The target is a DUF6908 domain-containing protein from Bacteroidales: MKTLNERATEILKALLAVRAKKLKIKNASQTIHVKLTDCIGKYNLISLTQHIEINGVLFRDPEVIFAFNTIKRQFIPYHYINDFFEIEKCCATPTVEGLIPRNEIDQHNLACFVNRWLLQLTSKLEIQWMRNE

The starting design was a 66-residue minibinder: SAELLRRLLRYYRGEYRRFEREGERRIRARQRAGLSLDEIIQADDDEQFDFEYEAKRRIFETLAAN

Computed backbone of the complex, before any changes:
Amino acid sequence: MKTLNERATEILKALLAVRAKKLKIKNASQTIHVKLTDCIGKYNLISLTQHIEINGVLFRDPEVIFAFNTIKRQFIPYHYINDFFEIEKCCATPTVEGLIPRNEIDQHNLACFVNRWLLQLTSKLEIQWMRNE
Amino acid sequence: SAELLRRLLRYYRGEYRRFEREGERRIRARQRAGLSLDEIIQADDDEQFDFEYEAKRRIFETLAAN
Repeated sequence: MKTLNERATEILKALLAVRAKKLKIKNASQTIHVKLTDCIGKYNLISLTQHIEINGVLFRDPEVIFAFNTIKRQFIPYHYINDFFEIEKCCATPTVEGLIPRNEIDQHNLACFVNRWLLQLTSKLEIQWMRNE
Repeated sequence: SAELLRRLLRYYRGEYRRFEREGERRIRARQRAGLSLDEIIQADDDEQFDFEYEAKRRIFETLAAN
């Protein structure tokens, strides 16, 4: 299974280190939530969720769940949920014995997507953080 | 309005399913052409990004006009 690249890993670690577990992107009624949701075996399970609000309705667009390998210190994205398009792709199942693959091609695609998505979030969040005076 | 948003979501969810079926055909064609797994995944991710961006743009523009 594919892990996040080096830059995306740094970005996700930085998001997890923010004391406020909820961040806002001001330019599109979007919010970013990052949180530890569970621990299983050597993995910490981490959710990164972007909400978009349209007419008072919140949509995950998307939510991605990562297995953080606490030994190798690497993130494996494995679950994709998009409420906007009604898509759910569960690419692997975490267990106490390990991360069991369900669809390796979809997992590869998810890693590619998240590497891009985290870069885009950094641009938006850096602008927000710089202007927060 | 809530009714307009519901109609737009229904339409673009249908368009997404068609786009996904077409994407599967493009993936198989690239496999037959001998592209690497990484090349196929990158192209698919680019196409996915473009589709989602355009669909959301059109939804927001339609809602803003009404």

The binder laid two helices across a site built from strands, loops and a helix. At its center were the target's loop residues F84 and F85, flanked by the acidic D61 and E86. The target's I52, I54 and F59 extended the hydrophobic surface on one side, and its helix bearing H108, N109, C112 and R116 lay on the other. All structures and outcomes here were computed, and none has been tested at the bench.

Each mutant was made from, and compared with, the current lead, which at first was the starting design.

## Mutant 1: D46→Q

D46, in the binder's second helix, formed a salt bridge with target R116. Replacing it with glutamine left predicted affinity about the same, and the mutation was not kept. Q46 found no steady partner, while binder L5 lost contact with target F59 and binder F51 with target F85. The salt bridge seemed dispensable, perhaps because binder D45 also paired with that arginine.

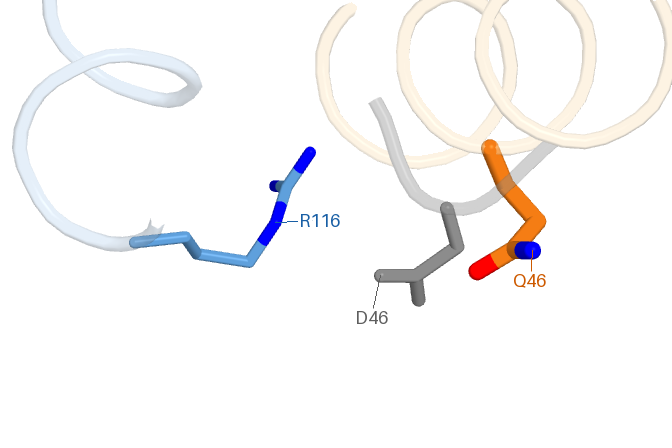
Binder D46→Q beside target R116, with the old side chain in gray, the new one in orange and the target in blue. The close-ups each come from a single predicted structure, whose polar contacts are dashed; a bond that most other predictions lack is treated as absent in the text.

## Mutant 2: R13→W

From the first helix, binder R13 hydrogen-bonded to the backbone of target D83 and F84, lay against F85 and E86, and formed a salt bridge with E86. With tryptophan there, predicted binding was far weaker. The binder could no longer be placed with confidence, probably because a rigid indole cannot reproduce arginine's charge and spread of hydrogen bond donors.

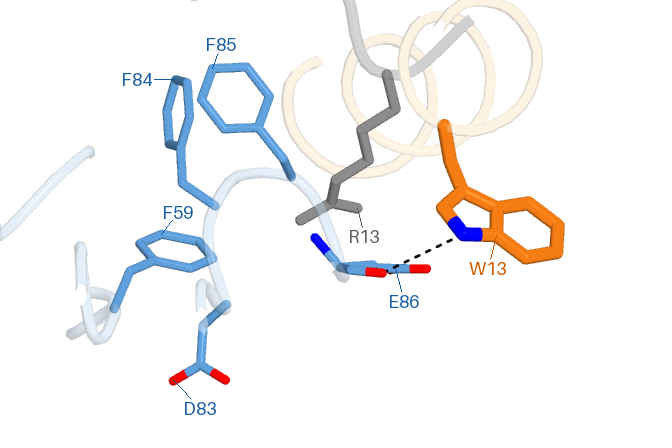
R13→W with target F59, D83, F84, F85 and E86.

## Mutant 3: L37→S

Binder L37, in the second helix, only grazed target H108. The serine mutant was predicted to bind about as well as the current lead, which stayed in place. S37 made no persistent contact, suggesting that the leucine had contributed little in this design.

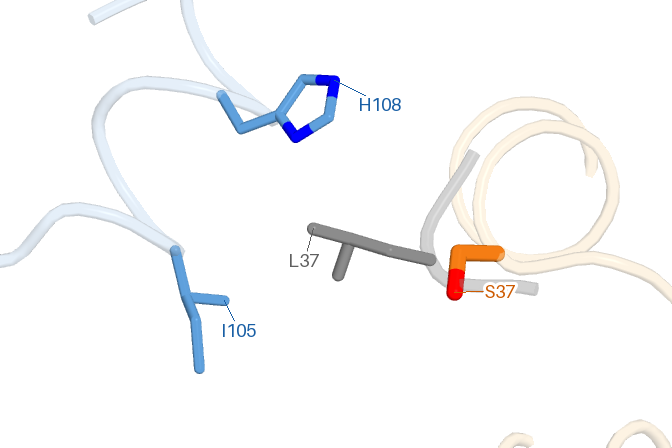
L37→S near target I105 and H108.

## Mutant 4: E52→W

E52, in the binder's second helix, rested against target F85, with its negative charge close to that of target D61. Predicted affinity fell sharply with tryptophan. No reliable complex emerged, so the cause is uncertain, but the large ring may have been too bulky for this spot, outweighing any relief of charge repulsion.

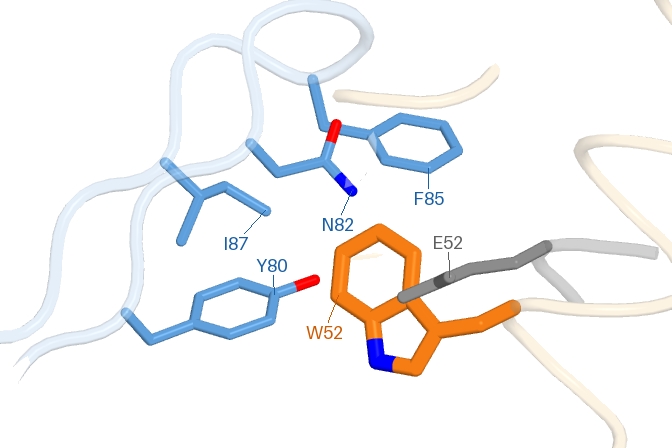
E52→W among target Y80, N82, F85 and I87.

## Mutant 5: R13→A

Alanine cut binder R13 back to a methyl group, removing the side chain that engaged the target from D83 to E86. This mutant was predicted to bind far more weakly. Its position on the target was uncertain. Since a small replacement fared as poorly as a large one, the loss of arginine's own interactions was a likelier cause than crowding alone.

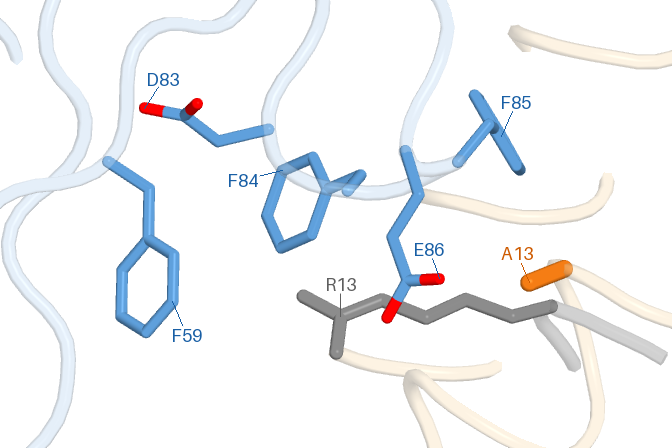
R13→A with target F59, D83, F84, F85 and E86.

## Mutant 6: L9→A

In the first helix, binder L9 nestled against target F59 and F84. Shortening it to alanine caused a large fall in predicted affinity. There was no dependable binding mode to inspect, but a methyl group presumably could not reach and cover the aromatic rings as leucine had.

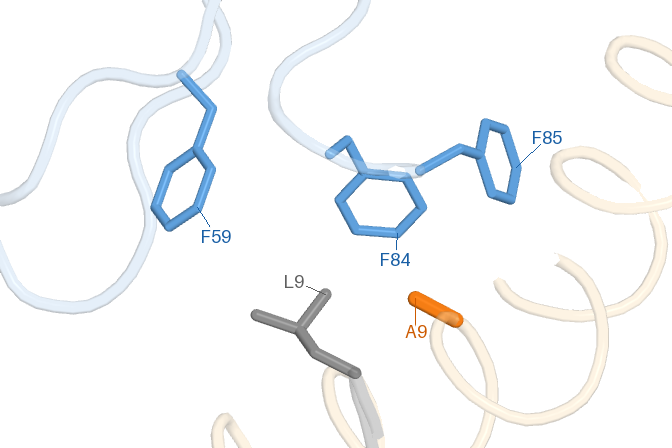
L9→A facing target F59, F84 and F85.

## Mutant 7: R13→M

Methionine put a long, flexible, neutral chain in place of binder R13, the partner of the target's D83 and F84 backbone, F85 and E86. Predicted binding was much weaker, and the complex could not be modelled confidently. Together with tryptophan and alanine, this suggested that hydrophobic contact was insufficient and that the position needed the guanidinium group.

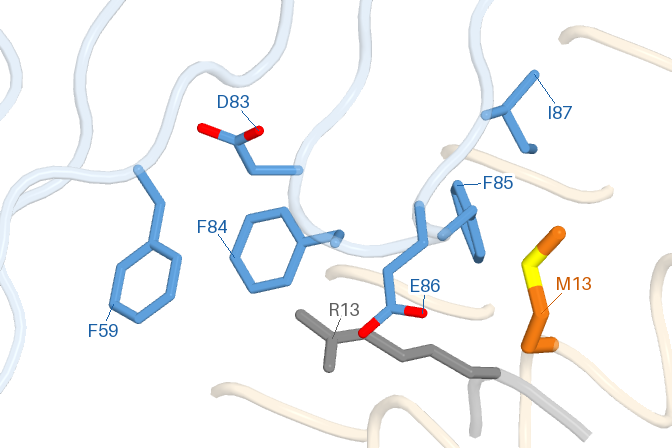
R13→M with target F59 and the stretch from D83 to I87.

## Mutant 8: K56→N

Binder K56 reached from the second helix along target F84 to form a salt bridge with target D61. With asparagine, predicted affinity fell steeply, and the starting design remained the current lead. No convincing placement was found. Asparagine is short and neutral, so it probably gave up both the ion pair and some of the packing supplied by lysine's hydrocarbon stem.

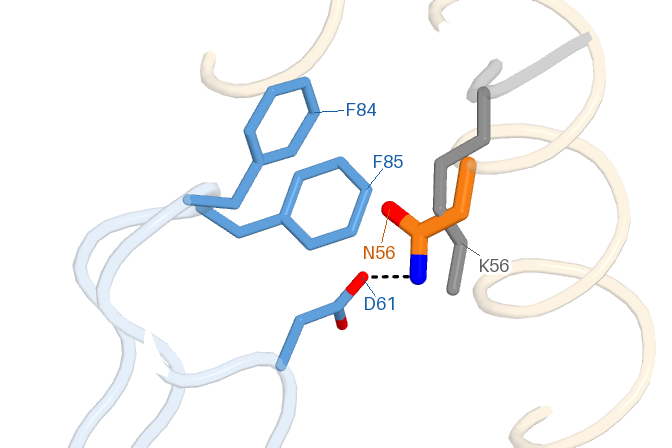
K56→N beside target D61, F84 and F85.

## Mutant 9: I41→A

I41, in the binder's second helix, sat against H108, N109 and C112 of the target helix. The alanine mutant was predicted to bind far more tightly and became the current lead.

A41 still touched target H108 and N109, and its backbone now hydrogen-bonded to N109. Binder I27 and L37 gained contact with target I105, and binder D38 paired with target K2. In exchange, binder D46 lost its bridge to target R116 and binder F51 left target F85. The branched isoleucine may have acted as a wedge, and its removal could have let the surrounding surfaces settle together.

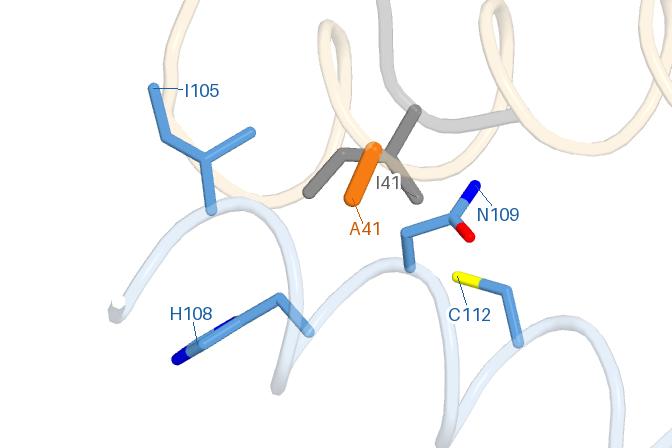
I41→A against target I105, H108, N109 and C112.

## Mutant 10: K56→I

In the current lead, now carrying A41, binder K56 paired with target D61 and lay against F84 and F85. Isoleucine made predicted binding far weaker and was not kept. I56 touched only target F84, and although binder E52 no longer sat close to target D61, that did not compensate. Both neutral replacements had fared poorly, pointing to the salt bridge as lysine's likely main contribution.

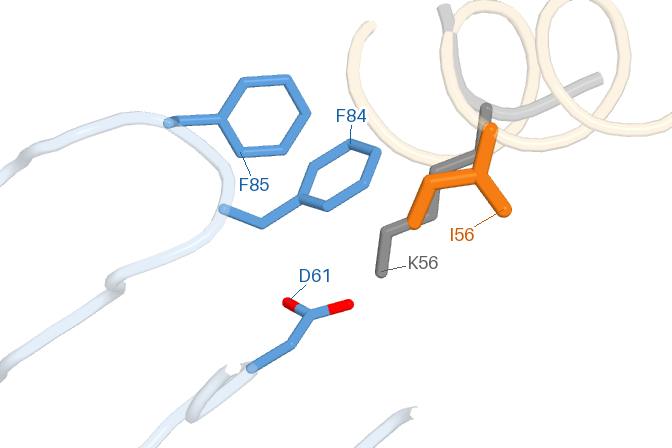
K56→I beside target D61, F84 and F85.

## Mutant 11: D45→A

One turn along from A41, binder D45 contacted target C112 and F113 and formed a salt bridge with R116. Predicted affinity rose with alanine, and the double mutant became the current lead.

A45 fitted against target N109, C112 and F113. Binder Q48 and F49 also reached target F113, and binder D46 regained its bridge to target R116, though binder A41 lost its packing and hydrogen bond with target N109. A methyl group probably suited this largely nonpolar patch better than a carboxylate, which is costly to remove from water. Alanine's preference for helices may also have helped.

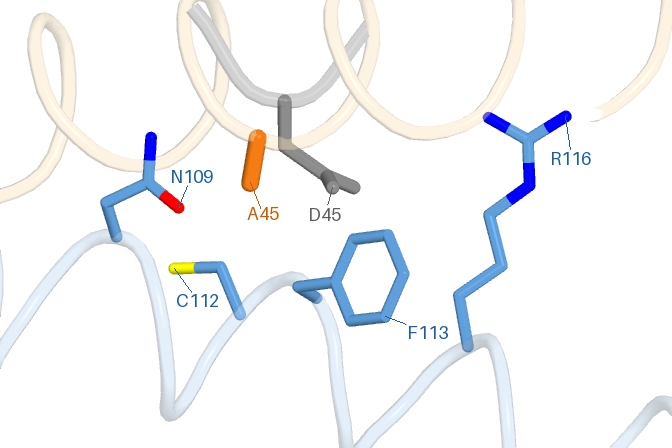
D45→A against target N109, C112, F113 and R116.

## Mutant 12: I59→L

Binder I59, late in the second helix, leaned on target F84. Exchanging it for leucine made no appreciable difference to predicted binding, so isoleucine stayed. L59 met the same ring, suggesting that the contact did not depend on where the side chain branched.

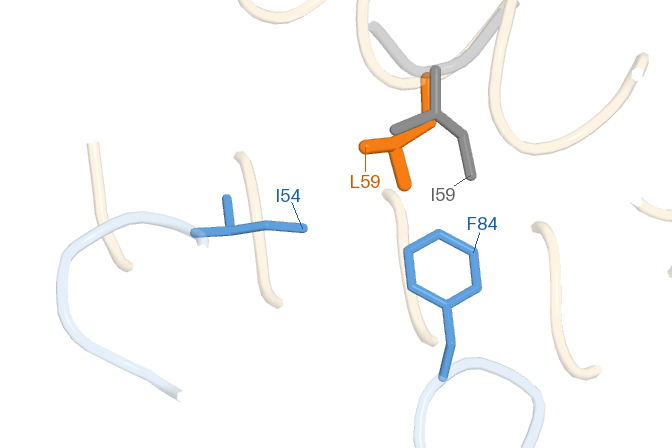
I59→L near target I54 and F84.

## Mutant 13: D38→W

Near the start of the second helix, binder D38 formed a salt bridge with target K2. The tryptophan mutant was predicted to bind more weakly and was set aside. W38 lay against the same lysine, but that packing apparently did not repay the lost charge attraction.

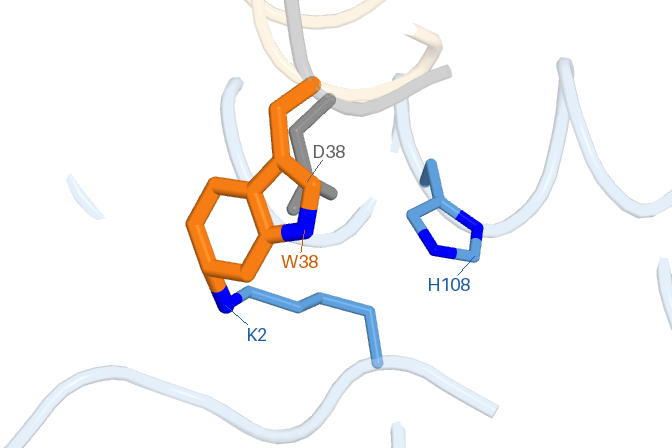
D38→W with target K2 and H108.

## Mutant 14: E52→M

In the current lead, binder E52 hydrogen-bonded to target Y80 and touched F85 and F113, still close to the target's acidic D61. Predicted affinity held roughly level with methionine, and glutamate was retained. M52 kept the contacts with target F85 and F113, while binder Y16 lost touch with F85. Relief of repulsion may have offset the lost hydrogen bond and packing. This also suggested that tryptophan's problem had been size or shape, rather than lack of charge.

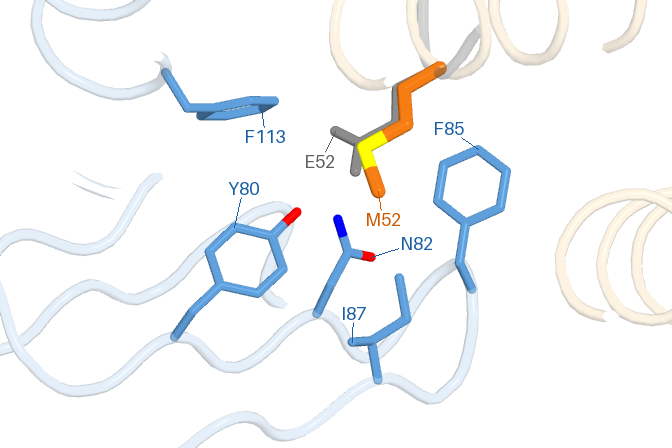
E52→M among target Y80, N82, F85, I87 and F113.

## Mutant 15: F60→L

Binder F60, toward the end of the second helix, covered the target's strand residues I52 and I54. With leucine, predicted binding was essentially unchanged, and the current lead stood. L60 reached both isoleucines, so an aromatic ring appeared unnecessary on this aliphatic patch.

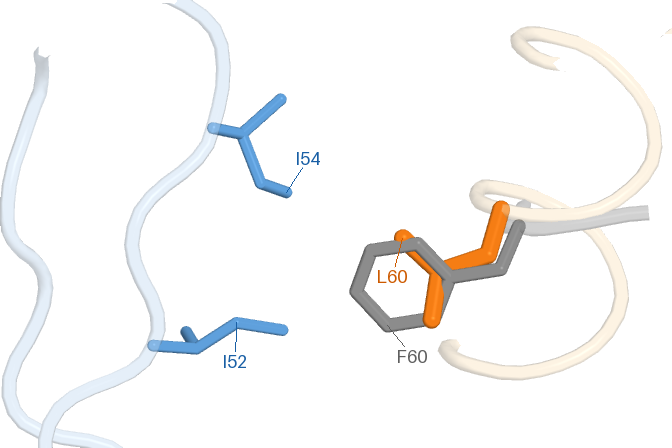
F60→L over target I52 and I54.

## Mutant 16: D50→P

Binder D50, midway along the second helix, formed a salt bridge with target R116 in the current lead. Proline brought a large fall in predicted affinity and was not carried forward.

P50 had no lasting target contact, and binder A45 came away from target N109, C112 and F113. New contacts from binder S1, D38 and A41, to target N55, H108 and N109 respectively, did not make up for it. Proline lacks the backbone NH that a helix uses for hydrogen bonding, so distortion was a plausible cause, though its effect could not be separated from that of the lost salt bridge.

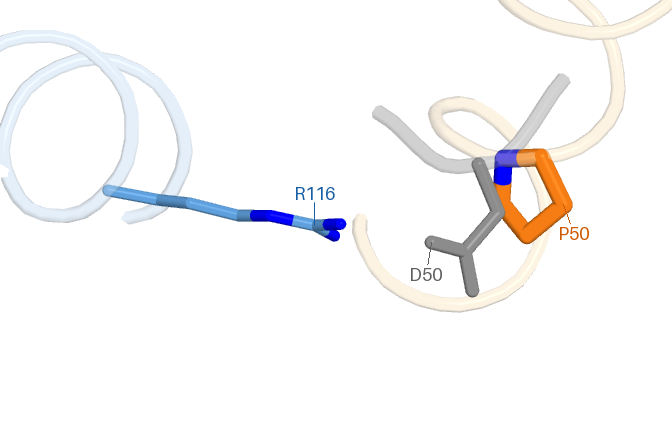
D50→P beside target R116.

## Mutant 17: I59→M

Methionine placed an unbranched chain where binder I59 met target F84. The mutant was predicted to bind about as tightly as the current lead and did not replace it. M59 kept that contact, while binder L5 picked up target N55 and binder K56 lost target F85. As with leucine, a hydrophobic side chain of similar size seemed sufficient.

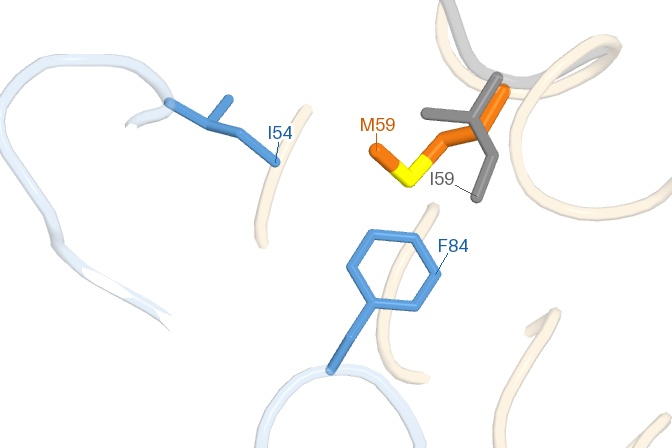
I59→M near target I54 and F84.

## The best design

The best design overall was I41→A + D45→A, with far stronger predicted binding than the start and a confidently modelled interface.

Its sequence was: SAELLRRLLRYYRGEYRRFEREGERRIRARQRAGLSLDEIAQADADEQFDFEYEAKRRIFETLAAN

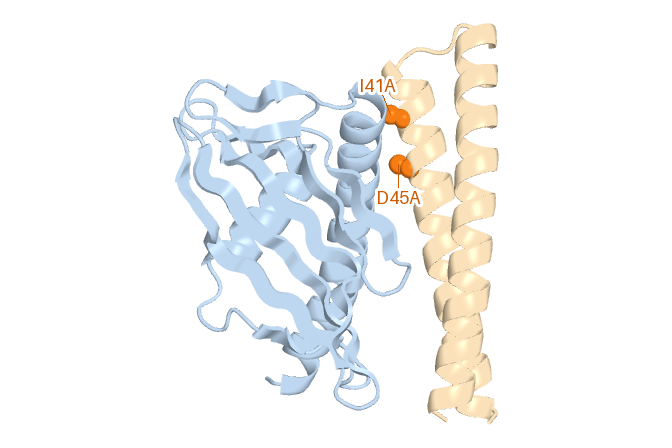
The whole final complex, with the target in pale blue, the binder in pale orange and the side chains of binder A41 and A45 as orange spheres.

## What this target wants

The predictions favored a binder that surrounds the target's F84 and F85 with both hydrophobic packing and well-placed positive charge. That meant arginine at binder position 13 for the target's loop backbone and E86, lysine at 56 for target D61, and leucine's bulk at 9 for target F59 and F84. Every replacement tried at these positions greatly weakened predicted binding.

Against the target helix, the predictions favored small nonpolar side chains at binder positions 41 and 45, where alanines came with new contacts by other binder residues to target I105 and F113. Aspartate was preferred to tryptophan at binder position 38, facing target K2. Binder D46 and D50 paired with target R116, although D46 was dispensable in the starting design and the role of D50's charge was not isolated. Binder Y16, E20 and F49 also lay in the interface but were never varied.

Other binder positions were more forgiving: 59 accepted isoleucine, leucine or methionine, 60 phenylalanine or leucine, and 52 glutamate or methionine. The predictions argued against tryptophan at 52, proline in the middle of the second helix, and trading the charged side chains at 13 or 56 for neutral ones.